The target is bacterial dTDP-4-dehydrorhamnose 3,5-epimerase.

Target sequence: MEIIEPAMQATAIEGLYVITPKQVTDERGTIRELVRRSWLEERGLVSSFAQANNTLTHKGAVRGLHAEAMTKLVTVVFGRVFGAYVDIREGSATRGQVVTVEITPGTMVLVPQGVCNGFQALEESEYLYFFDREWTAGMPGSALAPLDPELGIEWPIPVDVDNRAMISEKDLNAPRYSAVRGA

Starting nanobody, numbered sequentially along the chain: QVQLVESGGGVVQPGRSLRLSCAASGSISRIFLMGWYRQAPGKQRELVASILTKNDDTNYADSVKGRFTISRDNSKNTMYLQMNSLKPEDTAVYYCYARVRTRPLRFISVVPIYWGQGTQVTVSS

Co-folded model of the target and the binder:
Amino acid sequence: MEIIEPAMQATAIEGLYVITPKQVTDERGTIRELVRRSWLEERGLVSSFAQANNTLTHKGAVRGLHAEAMTKLVTVVFGRVFGAYVDIREGSATRGQVVTVEITPGTMVLVPQGVCNGFQALEESEYLYFFDREWTAGMPGSALAPLDPELGIEWPIPVDVDNRAMISEKDLNAPRYSAVRGA
Amino acid sequence: QVQLVESGGGVVQPGRSLRLSCAASGSISRIFLMGWYRQAPGKQRELVASILTKNDDTNYADSVKGRFTISRDNSKNTMYLQMNSLKPEDTAVYYCYARVRTRPLRFISVVPIYWGQGTQVTVSS
């Protein structure tokens, strides 16, 4: 029996944390926590989630970069993704910072409100979001072009900009970082 | 890690020119983007111009297109902003900035941004 104790690691973006959840592995497989309210509360983190989404994303597809008016806790329950995060928060000491995280089962990222979030599936993946409020059409938010060369995000699988299975028209044509107000 | 030092600011009359310089030092080998932002009193900081080190592709704010030119010298350690046909609206503190590519630490990587201290440009008669 193998036990992995929970851990939290700060990143170069203030309030963006990489979280290792508690995991117990035996001959039958692994039980992995996703949310433990008390552990998050003890660390002053958002600990109540109103909605969870699961996406099936095919290898090479990119989703993002999006910053809705919510905190997100993200992970994969199957597969492997390359996560990318950009701080566009007005007044943030870490505004303009870009962080990338390879996410596998057992790696979670807590994304504060106002930080752009996106990922590329490196294999077929089931990507899970927990939101601290319900998503609604038209809610306030921002987007950034994931291929903006000024962000310096090196997507591991080259993105064919003509292939809608890899990138949506909306995401491809999102604003560049230089167009973000107060950037 | 990276230090940026601006120079070339000053007071000039409308219609005149200035050339700003930004010297980069320290761990500069992984700089992939350099540029200028400006901030006028009581206004938000805005992009002026940027340049990618790989291919010298440039990006300009609409308010400066055709008047300002960003360039780098062959050493890759100094960036310039040639500012022609200056207007009172160009009065601001001009900040040099750079983005740097770092090696991943385990499964996490960062694209840091560095700023200079700023240089004042004042356009008045």

All structures and effects on binding are computational predictions, and none has been checked by experiment.

## Step 1: S50D and L52V

With the CDR2 swaps S50D and L52V, the binder is predicted to bind far more weakly than the starting design, which remains the template for further swaps. Binder S50 hydrogen-bonds to target E150, whereas aspartate puts a negative charge beside that carboxylate. The shorter V52 also gives up most of leucine's contact with target P149. Repulsion and poorer packing are both plausible causes, and this step does not separate them.

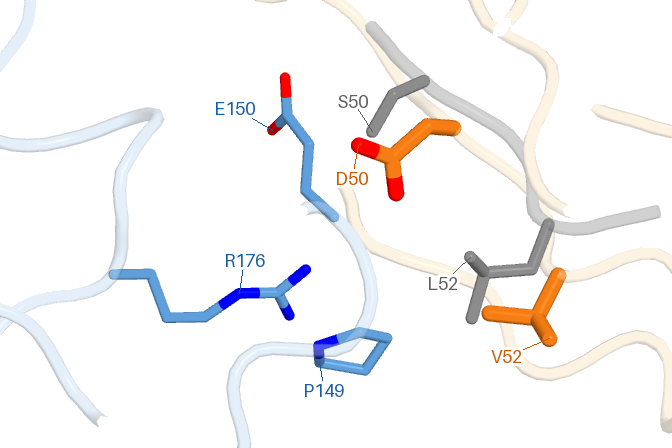
S50D and L52V beside target P149, E150 and R176, with old side chains in gray, new ones in orange and target residues in blue. In every panel, a dashed line is a polar contact in that particular model; a bond that most other predictions lack is treated as absent in the text.

## Step 2: P112S

The CDR3 swap P112S is expected to enhance affinity greatly. Proline only grazes target Q97, while serine forms a hydrogen bond with it. Contacts around target E150 also shift: binder S50 loses its hydrogen bond, binder Y97 gains one, and both Y97 and binder R99 settle against the glutamate. Removing the rigid proline may let CDR3 seat more closely, besides adding a polar contact. This design becomes the template.

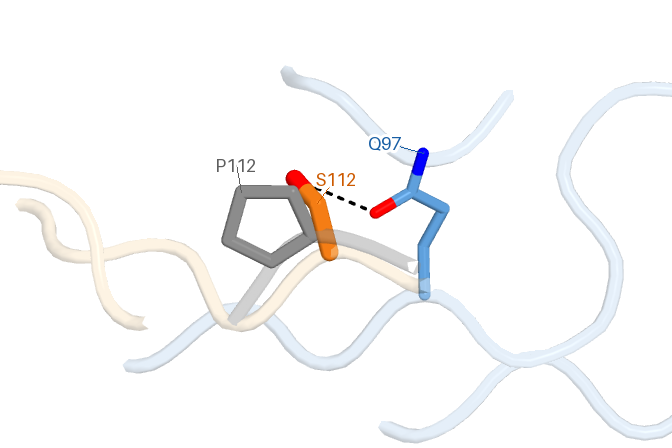
P112S beside target Q97.

## Step 3: R101Y

The modelled interface deteriorates with R101Y in CDR3, and the template keeps arginine. Both residues hydrogen-bond to the backbone of target G152 and lie against target E154, but only arginine forms a salt bridge with E154. Tyrosine's added packing against G152 apparently cannot make up for the lost charge pair.

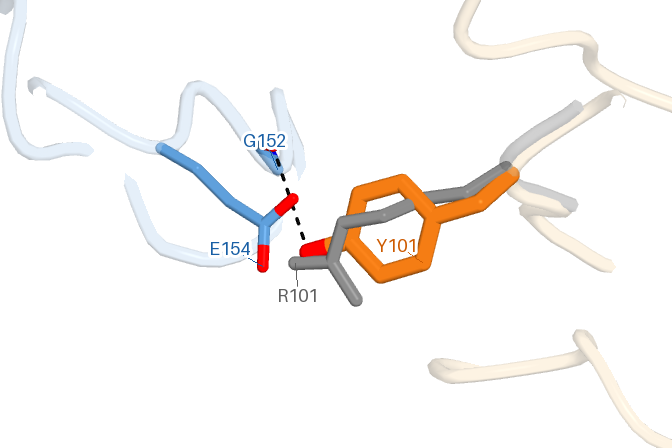
R101Y with target G152 and E154.

## Step 4: V111I

V111I in CDR3 leaves predicted affinity essentially unchanged and is not adopted. Either residue rests against target V98 and shares a main-chain hydrogen bond with it. The larger isoleucine also reaches target G152, without evident benefit.

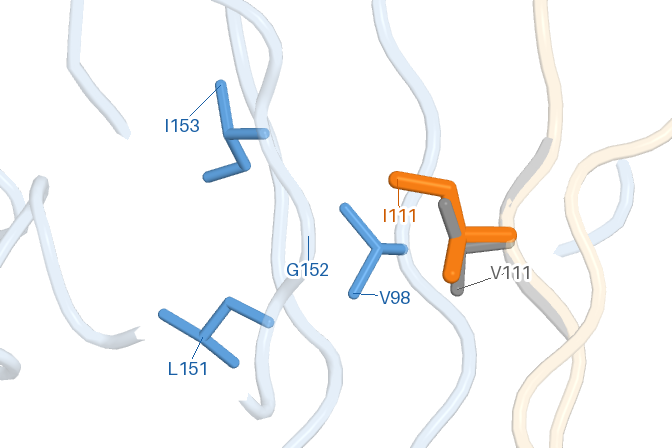
V111I among target V98, L151, G152 and I153.

## Step 5: V110I

The neighbouring swap V110I comes out level in the prediction, so valine stays. Both side chains contact target A12, and the extra carbon finds no new partner. Binder F107 loses its packing against target V18 and E102, which suggests that those contacts contribute little.

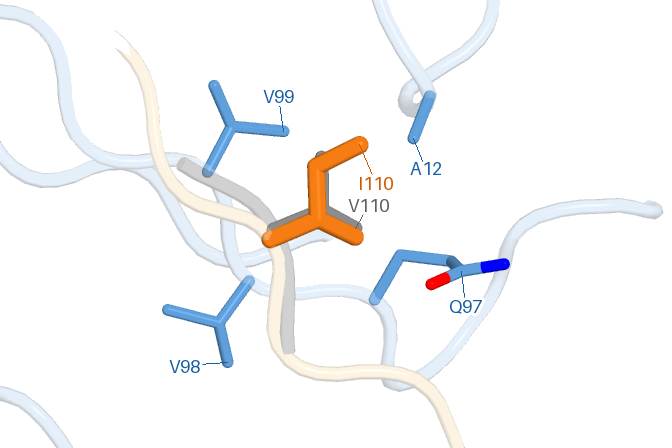
V110I near target A12, Q97, V98 and V99.

## Step 6: I108F and V111L

Together, the CDR3 swaps I108F and V111L are expected to reduce affinity, and neither is kept. Binder F108 retains contact with target V18 but trades target V101 for A10, T11 and V99. Binder L111 preserves valine's interactions with target V98. At target E150, binder S50 regains its hydrogen bond, but binder Y97 and R99 lose their packing and R99 its salt bridge. This disturbance may outweigh the ring's wider contacts, although it cannot be assigned to either swap alone.

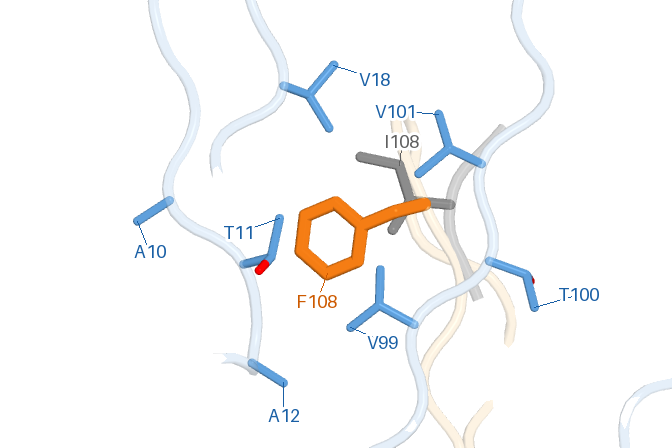
I108F among target A10, T11, V18, V99 and V101.

## Step 7: F32Q and F107R

Combining F32Q in CDR1 with F107R in CDR3 has a strongly negative predicted effect, and the template stands. In the template, binder F32 lies against target G152, while binder F107 covers target V18, V101 and E102 and pairs with the E102 backbone. The variant cannot be placed reliably on the target, so its contacts are unknown. Replacing hydrophobic rings with polar or charged groups probably costs packing, but the share of each swap is unresolved.

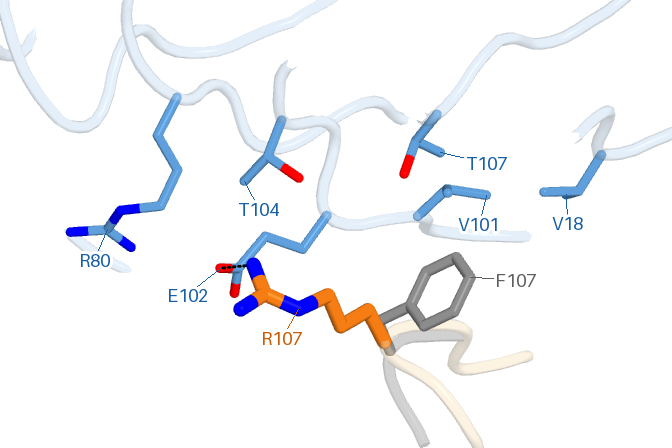
F107R near target V18, R80, V101 and E102.

## Step 8: V110T

The predicted effect of V110T in CDR3 is neutral, and the swap is not carried forward. Threonine resembles valine in shape and maintains the contact with target A12, so this site seems to tolerate a hydroxyl group.

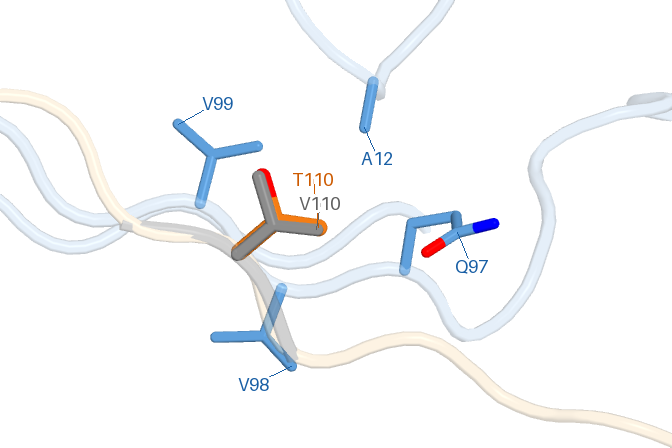
V110T beside target A12, Q97, V98 and V99.

## Step 9: I28V and S109T

With I28V in CDR1 and S109T in CDR3, the binder is predicted to bind more tightly and becomes the new template. Binder position 28 has no persistent target contact before or after, and position 109 keeps its main-chain hydrogen bond with target T100. Some packing is lost, by binder Q44 at target G182 and by binder F107 at target V18 and E102. The contacts therefore do not explain the gain. Threonine's β-branched side chain may favor the extended backbone needed for strand pairing, but neither swap is tested alone.

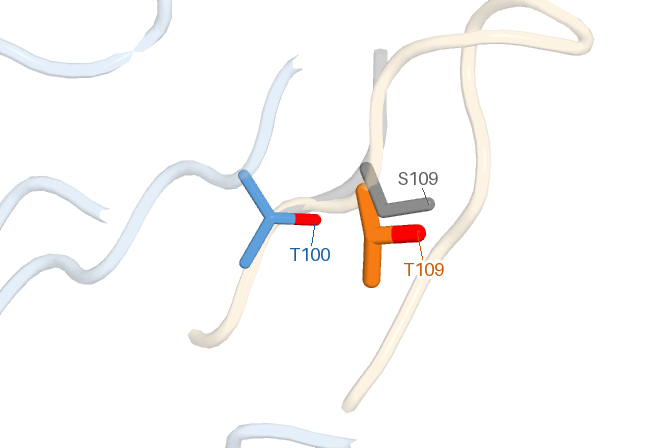
S109T beside target T100.

## Step 10: F107I

F107I in CDR3 makes no appreciable difference to predicted binding, and the template retains phenylalanine. The backbone hydrogen bond with target E102 persists, while packing moves from target V101 to E102. An aromatic ring thus appears dispensable when another hydrophobic side chain takes its place.

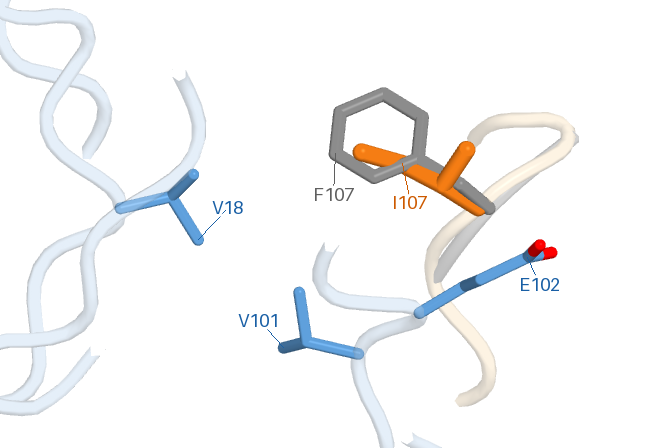
F107I with target V18, V101 and E102.

## Step 11: I31M

The CDR1 swap I31M is expected to leave affinity about the same and is set aside. Neither side chain makes lasting contact with the target, consistent with a position outside the interface.

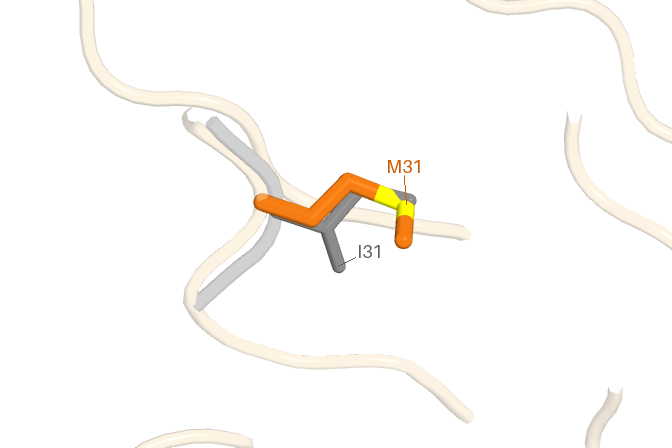
I31M, with no target residue close enough to be drawn.

## Step 12: I31M and V110T

Pairing I31M with V110T produces a tie in the prediction, leaving the template as it is. Binder M31 still has no stable partner, and binder T110 meets target A12 as valine does. These individually neutral swaps gain nothing from each other.

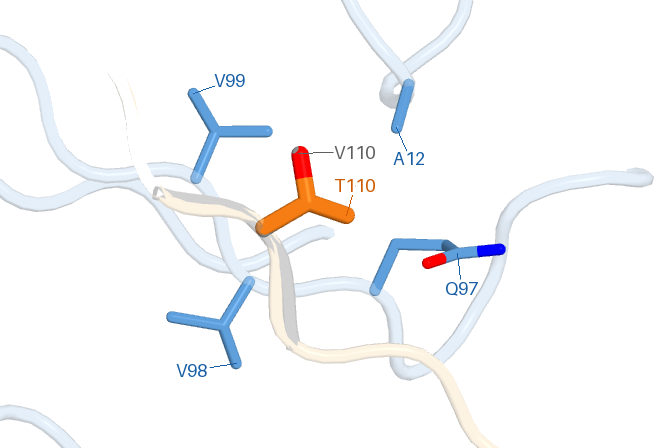
V110T near target A12, Q97, V98 and V99.

## Step 13: I31M and F107I

The modelled interface neither improves nor deteriorates appreciably with I31M and F107I, so neither is adopted. Binder I107 again lies against target E102 and bonds to its backbone, while binder M31 adds no regular contact. The pair behaves much like F107I alone.

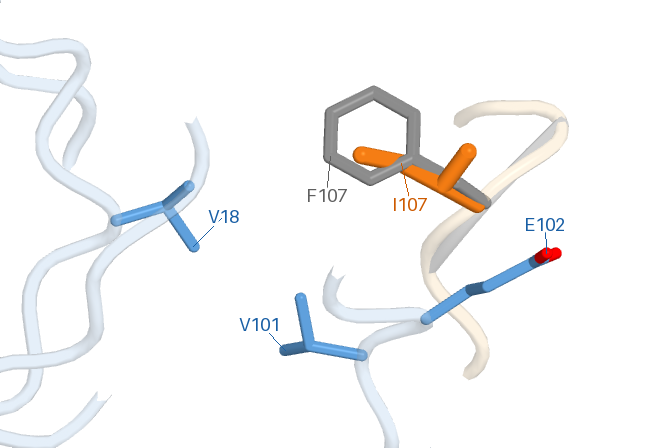
F107I beside target V18, V101 and E102.

## Step 14: F107I and V110T

A binder carrying F107I and V110T is predicted to bind about as tightly as the template, which is retained. Binder I107 engages target E102, and binder T110 contacts target A12. Nearby, binder L105 gains packing against target Q9 as binder I108 loses it at target V101. These shifts may be minor or may offset each other.

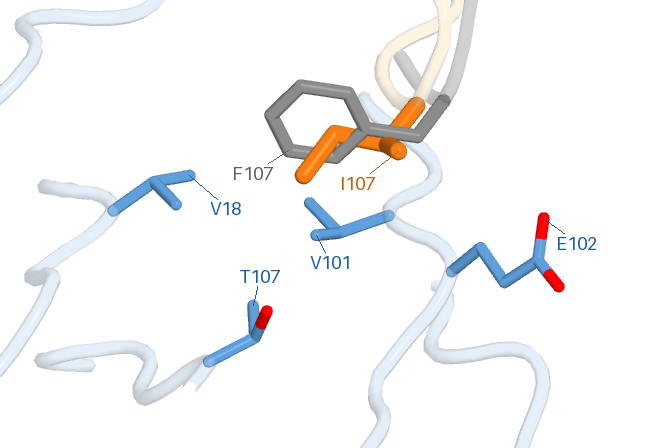
F107I among target V18, V101, E102 and T107.

## Step 15: L33P

L33P in CDR1 comes out far behind in the prediction, and leucine stays. Proline still contacts target E150, but the surrounding interface rearranges. Binder Y37, Q44 and R99 lose packing against target A183, R181 and E150, respectively, and binder R45 approaches the likewise positive target R181. A new hydrogen bond from binder Y37 to target E150 and a salt bridge from binder K54 to target E154 do not compensate. Proline restricts the backbone and lacks an amide hydrogen, so it may distort the end of CDR1 and alter how the binder sits.

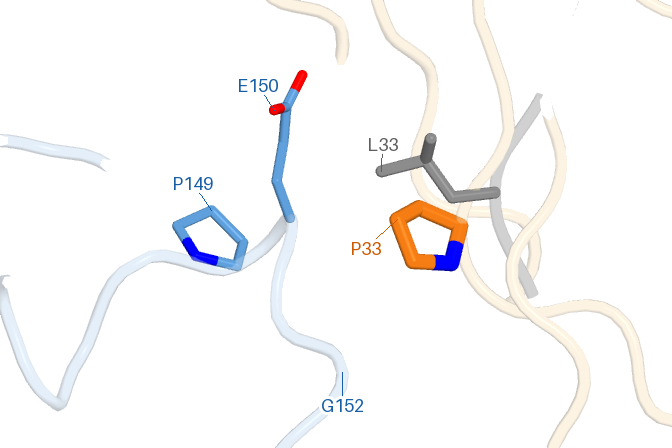
L33P beside target P149, E150 and G152.

## Step 16: L105S

The CDR3 swap L105S has no clear predicted effect and is not kept. Leucine only brushes target Q9, and serine makes no sustained contact, so there seems to be little to lose. Binder F107 meanwhile shifts its packing from target V101 to E102.

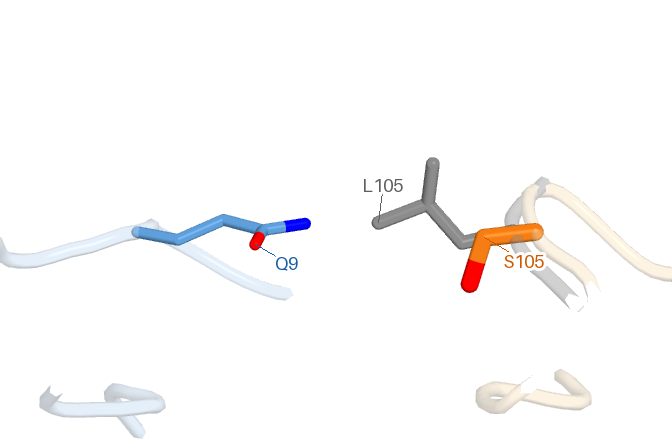
L105S near target Q9.

## The final design and what the target favors

The best design overall carries I28V, S109T and P112S. It is predicted to bind far more tightly than the starting nanobody, and its interface is modelled with confidence.

Final sequence: QVQLVESGGGVVQPGRSLRLSCAASGSVSRIFLMGWYRQAPGKQRELVASILTKNDDTNYADSVKGRFTISRDNSKNTMYLQMNSLKPEDTAVYYCYARVRTRPLRFITVVSIYWGQGTQVTVSS

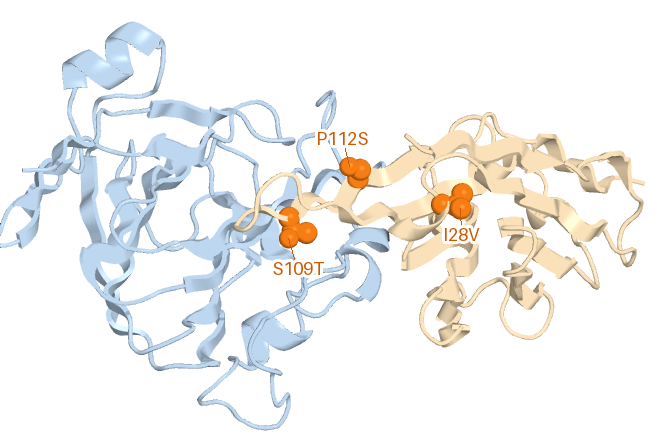
The final complex, with the target in pale blue, the binder in pale orange and side chains that differ from the start as orange spheres.

The predictions favor a CDR3 that runs alongside the target's strand, with binder positions 107, 109 and 111 making backbone hydrogen bonds to target E102, T100 and V98. Hydrophobic side chains suit binder positions 107, 108 and 111. Serine in place of proline at 112, bonding to target Q97, gives the clearest gain, while binder T109 and V28 are supported only as a pair. Binder positions 31, 105 and 110 tolerate the swaps tried without benefit.

The target's acidic stretch favors hydrogen-bond donors and positive charge: binder Y97 and R99 at target E150, and binder R101 at target E154. Around them, binder F32, L33 and L52 supply nonpolar packing, while framework residues Y37, Q44 and L47 meet the target's C-terminal segment.

The predictions argue against proline at binder position 33 and against losing the positive charge at 101. On the less specific evidence of paired swaps, they also disfavor an acid at 50 with a shorter side chain at 52, phenylalanine at 108 with leucine at 111, and polar or charged replacements at both 32 and 107.